# A nanobody against a Leptospira PF14137 domain protein

The target was a PF14137 domain protein from *Leptospira*, possibly one domain of a longer chain.

Target sequence: MNIEKFKNDNLSKYLIQKLSEEKPDWFSEINFKKNQYEDSYFINLKFLSKGFQTFLLTTEGDELSVFMDFFHTHFYGDYDEMYQEAVHFIQDITEEKLITVSASVKDEKWFYSTCIEPIEIEKEINDIFLKKSHSKIIIQSFLNTFNRVIYGTRKK

Starting nanobody: QVQLQESGGGLVAAGGSLRLSCAASGNINSFYRMGWYRQAPGKERELVASIFSDGITYYADSVKGRFTISRDNAKNTVYLAMASLKPEDTAVYYCAAFERRPYRSGEPRVRSYAYWGQGTQVTVSS

Predicted starting complex, target first:
Amino acid sequence: MNIEKFKNDNLSKYLIQKLSEEKPDWFSEINFKKNQYEDSYFINLKFLSKGFQTFLLTTEGDELSVFMDFFHTHFYGDYDEMYQEAVHFIQDITEEKLITVSASVKDEKWFYSTCIEPIEIEKEINDIFLKKSHSKIIIQSFLNTFNRVIYGTRKK
Amino acid sequence: QVQLQESGGGLVAAGGSLRLSCAASGNINSFYRMGWYRQAPGKERELVASIFSDGITYYADSVKGRFTISRDNAKNTVYLAMASLKPEDTAVYYCAAFERRPYRSGEPRVRSYAYWGQGTQVTVSS
Repeated sequence: MNIEKFKNDNLSKYLIQKLSEEKPDWFSEINFKKNQYEDSYFINLKFLSKGFQTFLLTTEGDELSVFMDFFHTHFYGDYDEMYQEAVHFIQDITEEKLITVSASVKDEKWFYSTCIEPIEIEKEINDIFLKKSHSKIIIQSFLNTFNRVIYGTRKK
Repeated sequence: QVQLQESGGGLVAAGGSLRLSCAASGNINSFYRMGWYRQAPGKERELVASIFSDGITYYADSVKGRFTISRDNAKNTVYLAMASLKPEDTAVYYCAAFERRPYRSGEPRVRSYAYWGQGTQVTVSS
């Protein structure tokens, strides 16, 4: 792993060190994203998943971000705090304790995306349809256990 | 409303041990994460250890191998067992409890809502 690409990005250096020590086999590949404002790179750590086409842990500035297809979230604070919360979140995703729900309306950008526990799926579907009865809902999970596509219909 | 009260601080010689306790007045089972923080004079508060609702723990590098966080749900209490104490561990130690924040995409930066204790002093003499 060539850490010289991160010499001007303390968060990326911190993340690589922690993961090499604590989770050396956790991600499948590492990619780099050019920092437009510094002679440095941001890190993208890719995870393989049956249920997500894209699953990344990335750095940018002093934030950690997790992307899973239509969903993303951010972690802030001191490095230890954001690392602990992000790692626990990713562990919950890989164990399918958390899954994603995304919803859109025809001819619009994605309207809504969130991360919930599987027991909440039916409530979340109902809540989305109450707001937009003709929504397209996509449910995704790390092992593909809960993946569904659901189309609502226009109320008559 | 949750109130947190730390206890167990004091003066101890370098190399010694202490056990801090954090008693809660509410249902600690509802929190996503509980943690111990510390603040030395002239420094910012820093995270020392976390325990998540599923029992998973994490530690700052400076205390890893020396400190252990644990919880007793029946006693509604979180502990920090501190061993091999160093003068650098001298600080006021705070217990905190955090609710799960929403994970909706595109939300502004929002910290988890947190409850904090009043703190307990730990002093490690050289």

The target's site combined an acidic helix, bearing Glu81, Gln84, Glu85 and His88, with strands spanning Phe71 to Phe75 and Ser113 to Cys115. Numbering is sequential along each chain and follows no antibody scheme.

Each mutant was built on and compared with the baseline, the best design so far. All structures and binding changes were computed, and none was confirmed by measurement.

## 1. Tryptophan in place of Tyr32

The prediction for tryptophan at this CDR1 position was a loss of binding. Tyrosine had hydrogen-bonded to target His88, whereas tryptophan only rested against target Glu85, suggesting that bulk could not replace a polar link to the helix.

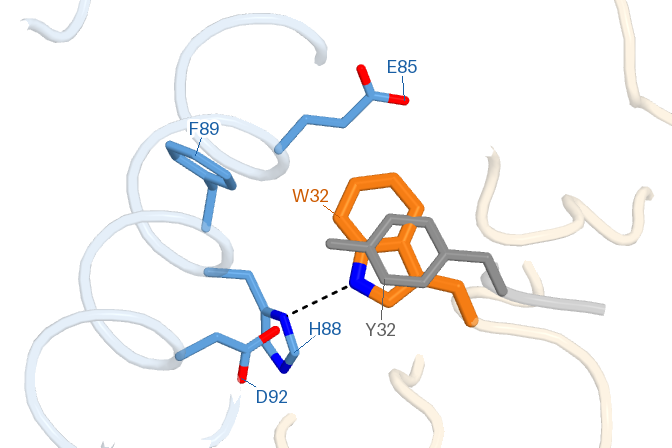
Tryptophan (orange) in place of Tyr32 (gray), with target Glu85, His88, Phe89 and Asp92 (blue). The close-ups each come from a single predicted structure, whose polar contacts are dashed; the text goes by what most predictions agree on, which may be fewer bonds.

## 2. Isoleucine in place of Arg33, tyrosine in place of Ser105

Of the baseline and this mutant, the better predicted binder was the baseline, by far. No reliable pose emerged. Arg33 had formed salt bridges with target Glu81 and Glu85, and Ser105 had bonded to the strands; either substitution could have been responsible.

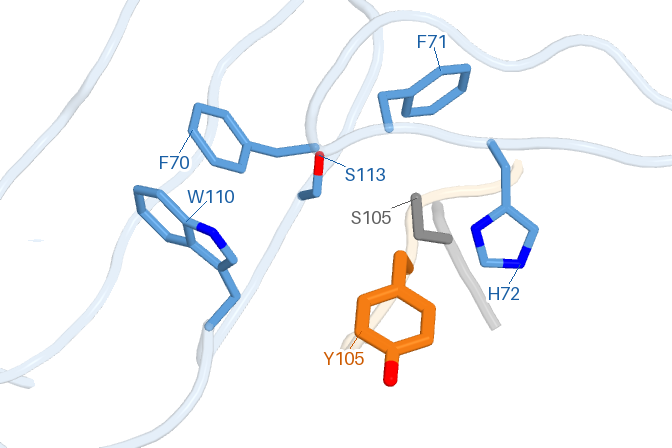
Tyrosine in place of Ser105, overlaid on the baseline pose near target Phe71, His72 and Ser113.

## 3. Phenylalanine in place of Tyr58, alanine in place of Tyr59

With these CDR2 substitutions, the modelled interface bound about as well, and the baseline stayed. Phenylalanine still lay against target Gln84 and Val87, and Tyr59 had only grazed the target, so the deleted atoms seemed dispensable.

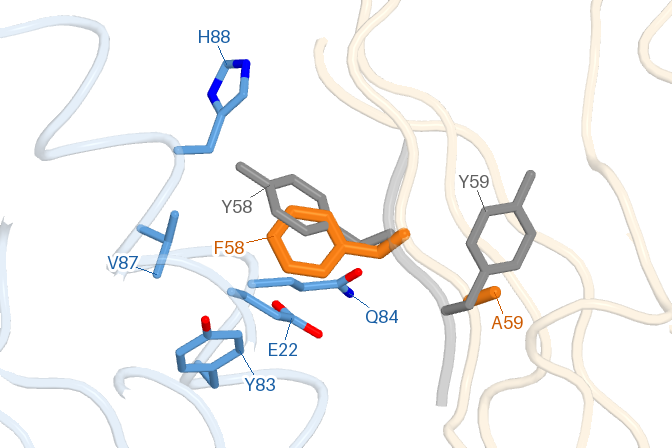
Phenylalanine and alanine in place of Tyr58 and Tyr59, with target Tyr83, Gln84, Val87 and His88.

## 4. Lysine in place of both Tyr59 and Arg111

This mutant was a worse predicted binder than the baseline. Both positions were peripheral before and after. The cost may have been indirect, since binder Arg101 and Arg109 lost polar contacts, but mutant 3 had tolerated those same losses.

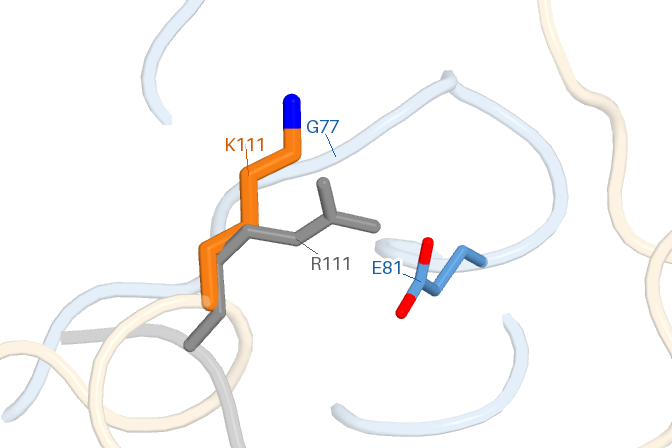
Lysine in place of Arg111, with target Gly77 and Glu81.

## 5. Aspartate in place of Ser50, phenylalanine in place of Tyr59

Computed affinity after these substitutions stood far below the baseline's, and the pose was uncertain. Ser50 had hydrogen-bonded to target Gln84. A carboxylate beside the acidic helix was plausibly repelled, although its effect was not isolated.

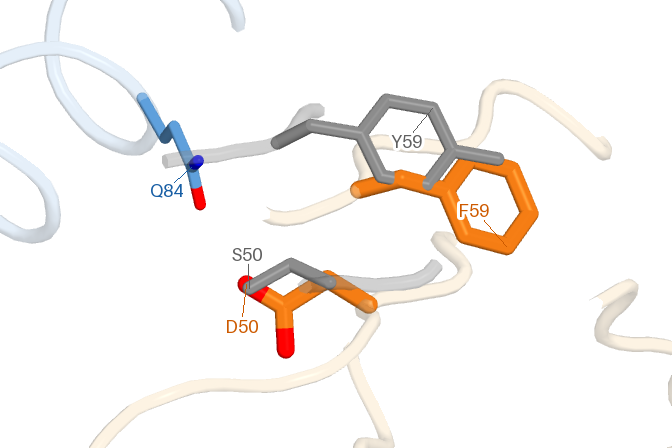
Aspartate and phenylalanine in place of Ser50 and Tyr59, with target Gln84.

## 6. Tyrosine in place of Phe52, glycine in place of Ser105

The binding prediction for this pair was a loss. Tyrosine stayed against target His88 and added hydrogen bonds to Glu85 and the Gln84 backbone, while glycine gave up the bond to the target's His72 backbone. New hydrogen bonds must repay the cost of displacing water, and these may not have.

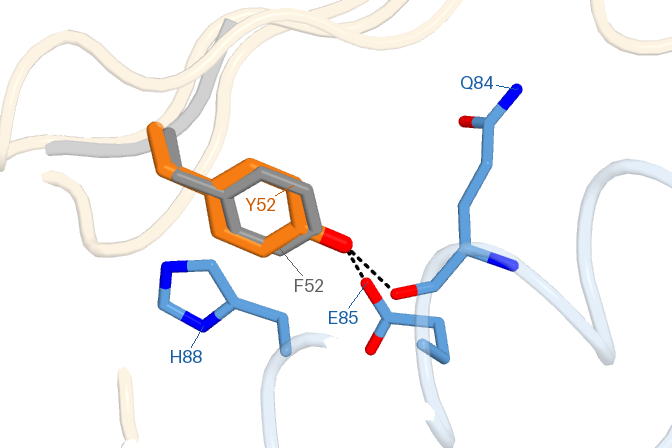
Tyrosine in place of Phe52, with target Gln84, Glu85 and His88.

## 7. Phenylalanine in place of Arg33, leucine in place of Arg101

Between this mutant and the baseline, the prediction strongly favored the baseline. The mutant could not be placed reliably. Hydrophobic side chains could reproduce neither Arg33's salt bridges nor Arg101's hydrogen bonds to target Thr73 and His74.

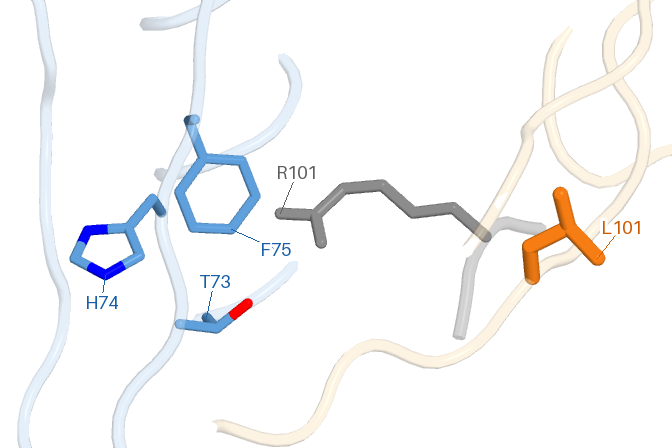
Leucine in place of Arg101, overlaid on the baseline pose near target Thr73, His74 and Phe75.

## 8. Glycine in place of both Arg104 and Ser105

With these glycines, the modelled interface bound worse. Position 104 no longer leaned on target Tyr112, and position 105 lost its hydrogen bonds to target His72 and Ser113. Added flexibility probably loosened CDR3 from the strands.

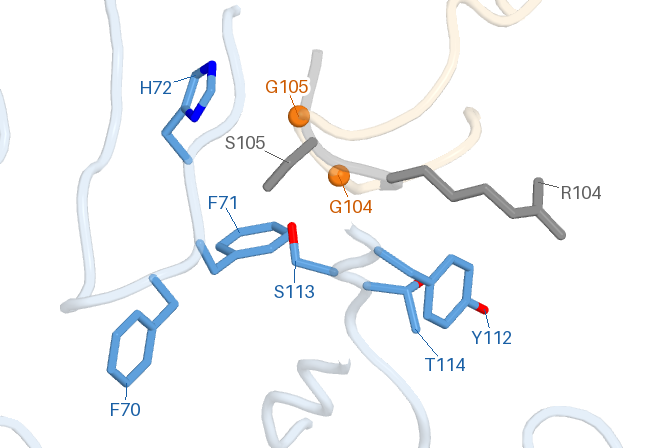
Glycines in place of Arg104 and Ser105, with target Phe71, His72, Tyr112 and Ser113.

## 9. Lysine in place of Arg33, asparagine in place of Asp54

This mutant was predicted to be a far worse binder, with no dependable pose. Lysine kept the charge but lacked arginine's broad hydrogen-bonding group, while asparagine could not retain Asp54's salt bridge to target Lys97. Either loss might have mattered.

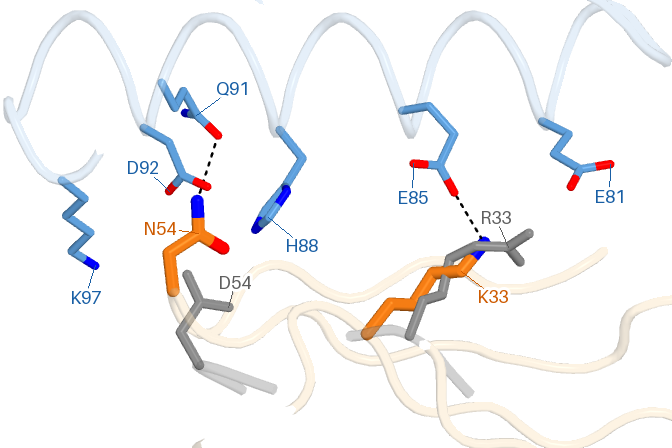
Lysine and asparagine in place of Arg33 and Asp54, with target Glu81, Glu85, His88 and Lys97.

## 10. Histidine in place of Tyr32

Predicted affinity with histidine stood above the baseline's, and this mutant became the new baseline. The hydrogen bond moved from target His88 to Glu85, suggesting that a compact polar ring suited the acidic helix. Binder Ser105 also gained contacts with target Phe71 and His72, while binder Arg101 lost its hydrogen bonds.

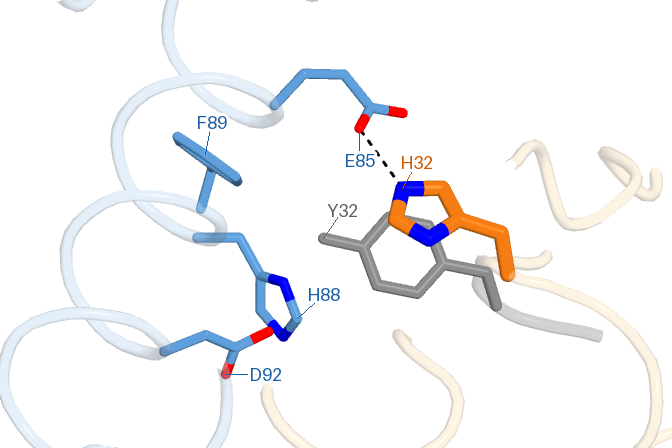
Histidine in place of Tyr32, with target Glu85, His88, Phe89 and Asp92.

## 11. Glutamate in place of Arg33

The computed result for glutamate was a large loss of binding, without a trustworthy pose. Reversing the charge likely turned attraction to target Glu81 and Glu85 into repulsion. This substitution alone implicated position 33.

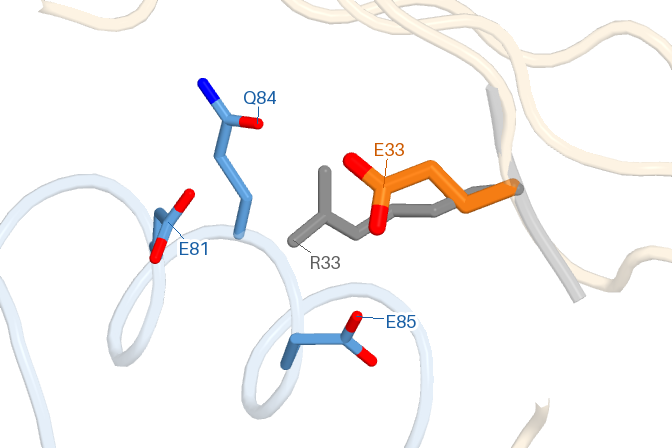
Glutamate in place of Arg33, overlaid on the baseline pose near target Glu81, Gln84 and Glu85.

## 12. Glycine in place of Phe52

Of the glycine mutant and the baseline, the baseline was much the better predicted binder. The mutant's placement was unresolved. Phenylalanine had covered target Glu85 and His88, and removing its ring presumably left a gap against the helix.

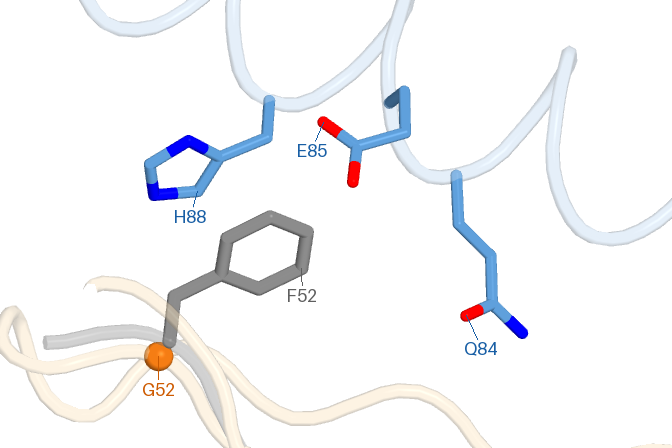
Glycine in place of Phe52, overlaid on the baseline pose near target Gln84, Glu85 and His88.

## 13. Arginine in place of Tyr103

With arginine here, the modelled interface bound far worse. Tyrosine had nestled among target Phe71, Phe89, Leu98 and Cys115, its backbone bonded to Thr114 and Cys115. Arginine merely brushed target His74, consistent with a charged group being unsuited to that hydrophobic patch.

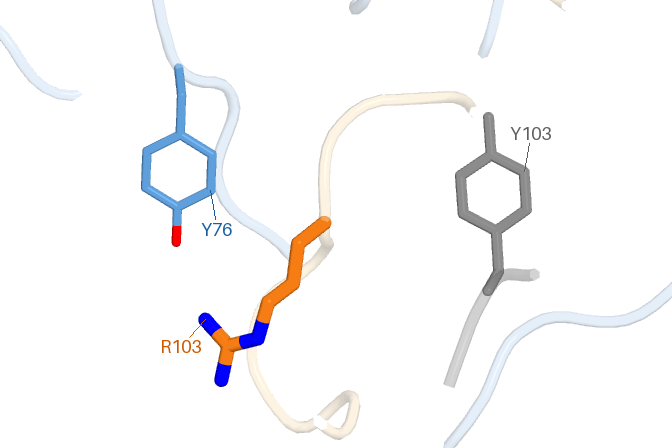
Arginine in place of Tyr103 near target Tyr76, with the baseline overlaid on the new pose.

## 14. Threonine in place of Ser50, asparagine in place of Ser105

This mutant was a better predicted binder, and both substitutions were carried forward. Threonine kept the hydrogen bond to target Gln84, and asparagine kept the contacts with target Phe71, His72 and Ser113. Binder Leu47 regained contact with target Glu81. Slightly larger polar groups may have fitted more snugly, but the contacts singled out neither.

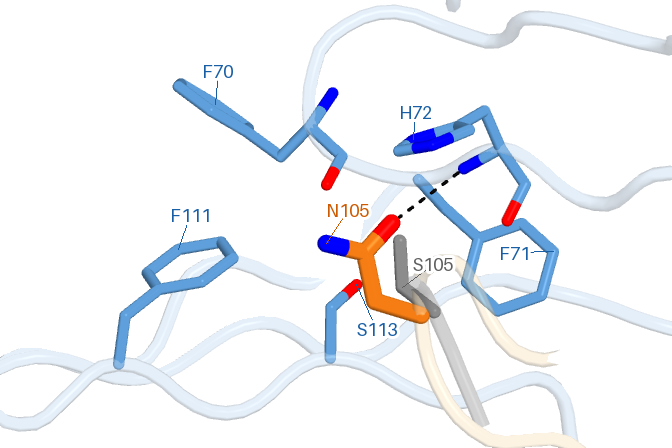
Asparagine in place of Ser105, with target Phe71, His72 and Ser113.

## 15. Proline in place of Arg33, valine in place of Asp54

Expected affinity after these substitutions fell far below the baseline's. The nanobody adopted another pose, with proline against target His72 and valine against target Glu60. Losing Arg33's salt bridges and Asp54's bond to target His88 probably released the helix.

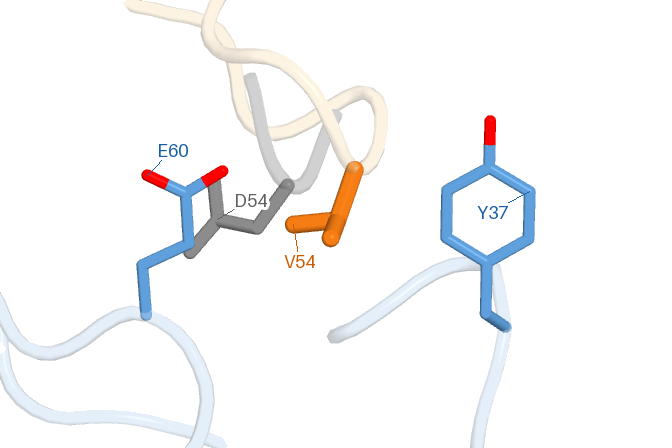
Valine in place of Asp54 near target Tyr37 and Glu60, with the baseline overlaid on the new pose.

## 16. Isoleucine in place of Arg104, alanine in place of Tyr113

The prediction for these CDR3 substitutions was a gain in binding, and both were kept. Before and after, binder position 104 only skimmed the strands and position 113 made no steady contact. The contacts did not explain the gain.

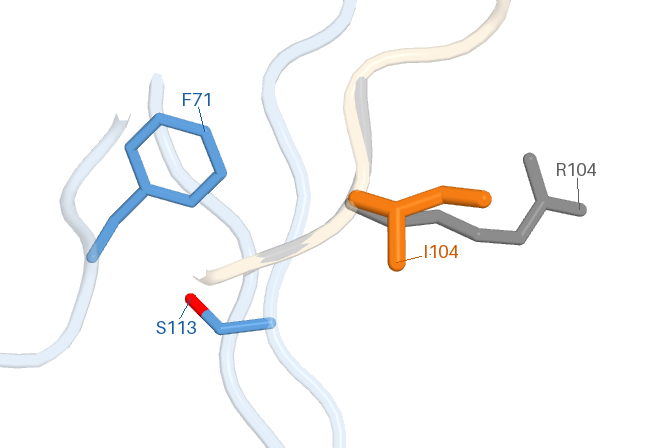
Isoleucine in place of Arg104, with target Phe71 and Ser113.

## What the target wanted

Mutant 16 was the best design, predicted to bind far better than the start through a confidently modelled interface. It carried His32, Thr50, Ile104, Asn105 and Ala113.

Final sequence: QVQLQESGGGLVAAGGSLRLSCAASGNINSFHRMGWYRQAPGKERELVATIFSDGITYYADSVKGRFTISRDNAKNTVYLAMASLKPEDTAVYYCAAFERRPYINGEPRVRSAAYWGQGTQVTVSS

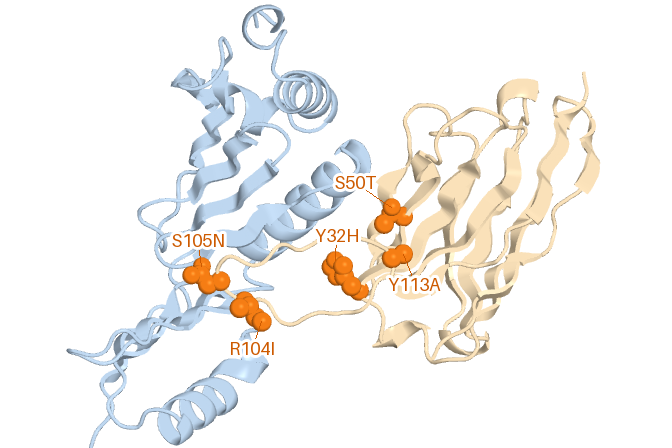
The final complex, with the target pale blue, the nanobody pale orange and the substituted side chains as orange spheres.

Along the target's helix, the predictions favored a binder with arginine at 33 to pair with the glutamates, phenylalanine at 52 for packing, a compact hydrogen-bonding ring at 32 and a small, neutral hydroxyl side chain at 50. At the strands, they favored tyrosine at 103 in the hydrophobic patch and a modest polar residue at 105, with the CDR3 backbone hydrogen-bonded to the target. Isoleucine at 104 and alanine at 113 were supported only as a pair.

The predictions argued against acid at 33, tryptophan at 32, glycine at 52 and arginine at 103. Every mutant lacking Arg33 fared far worse. Aspartate at 50 and glycine or tyrosine at 105 were also disfavored, though only alongside other substitutions.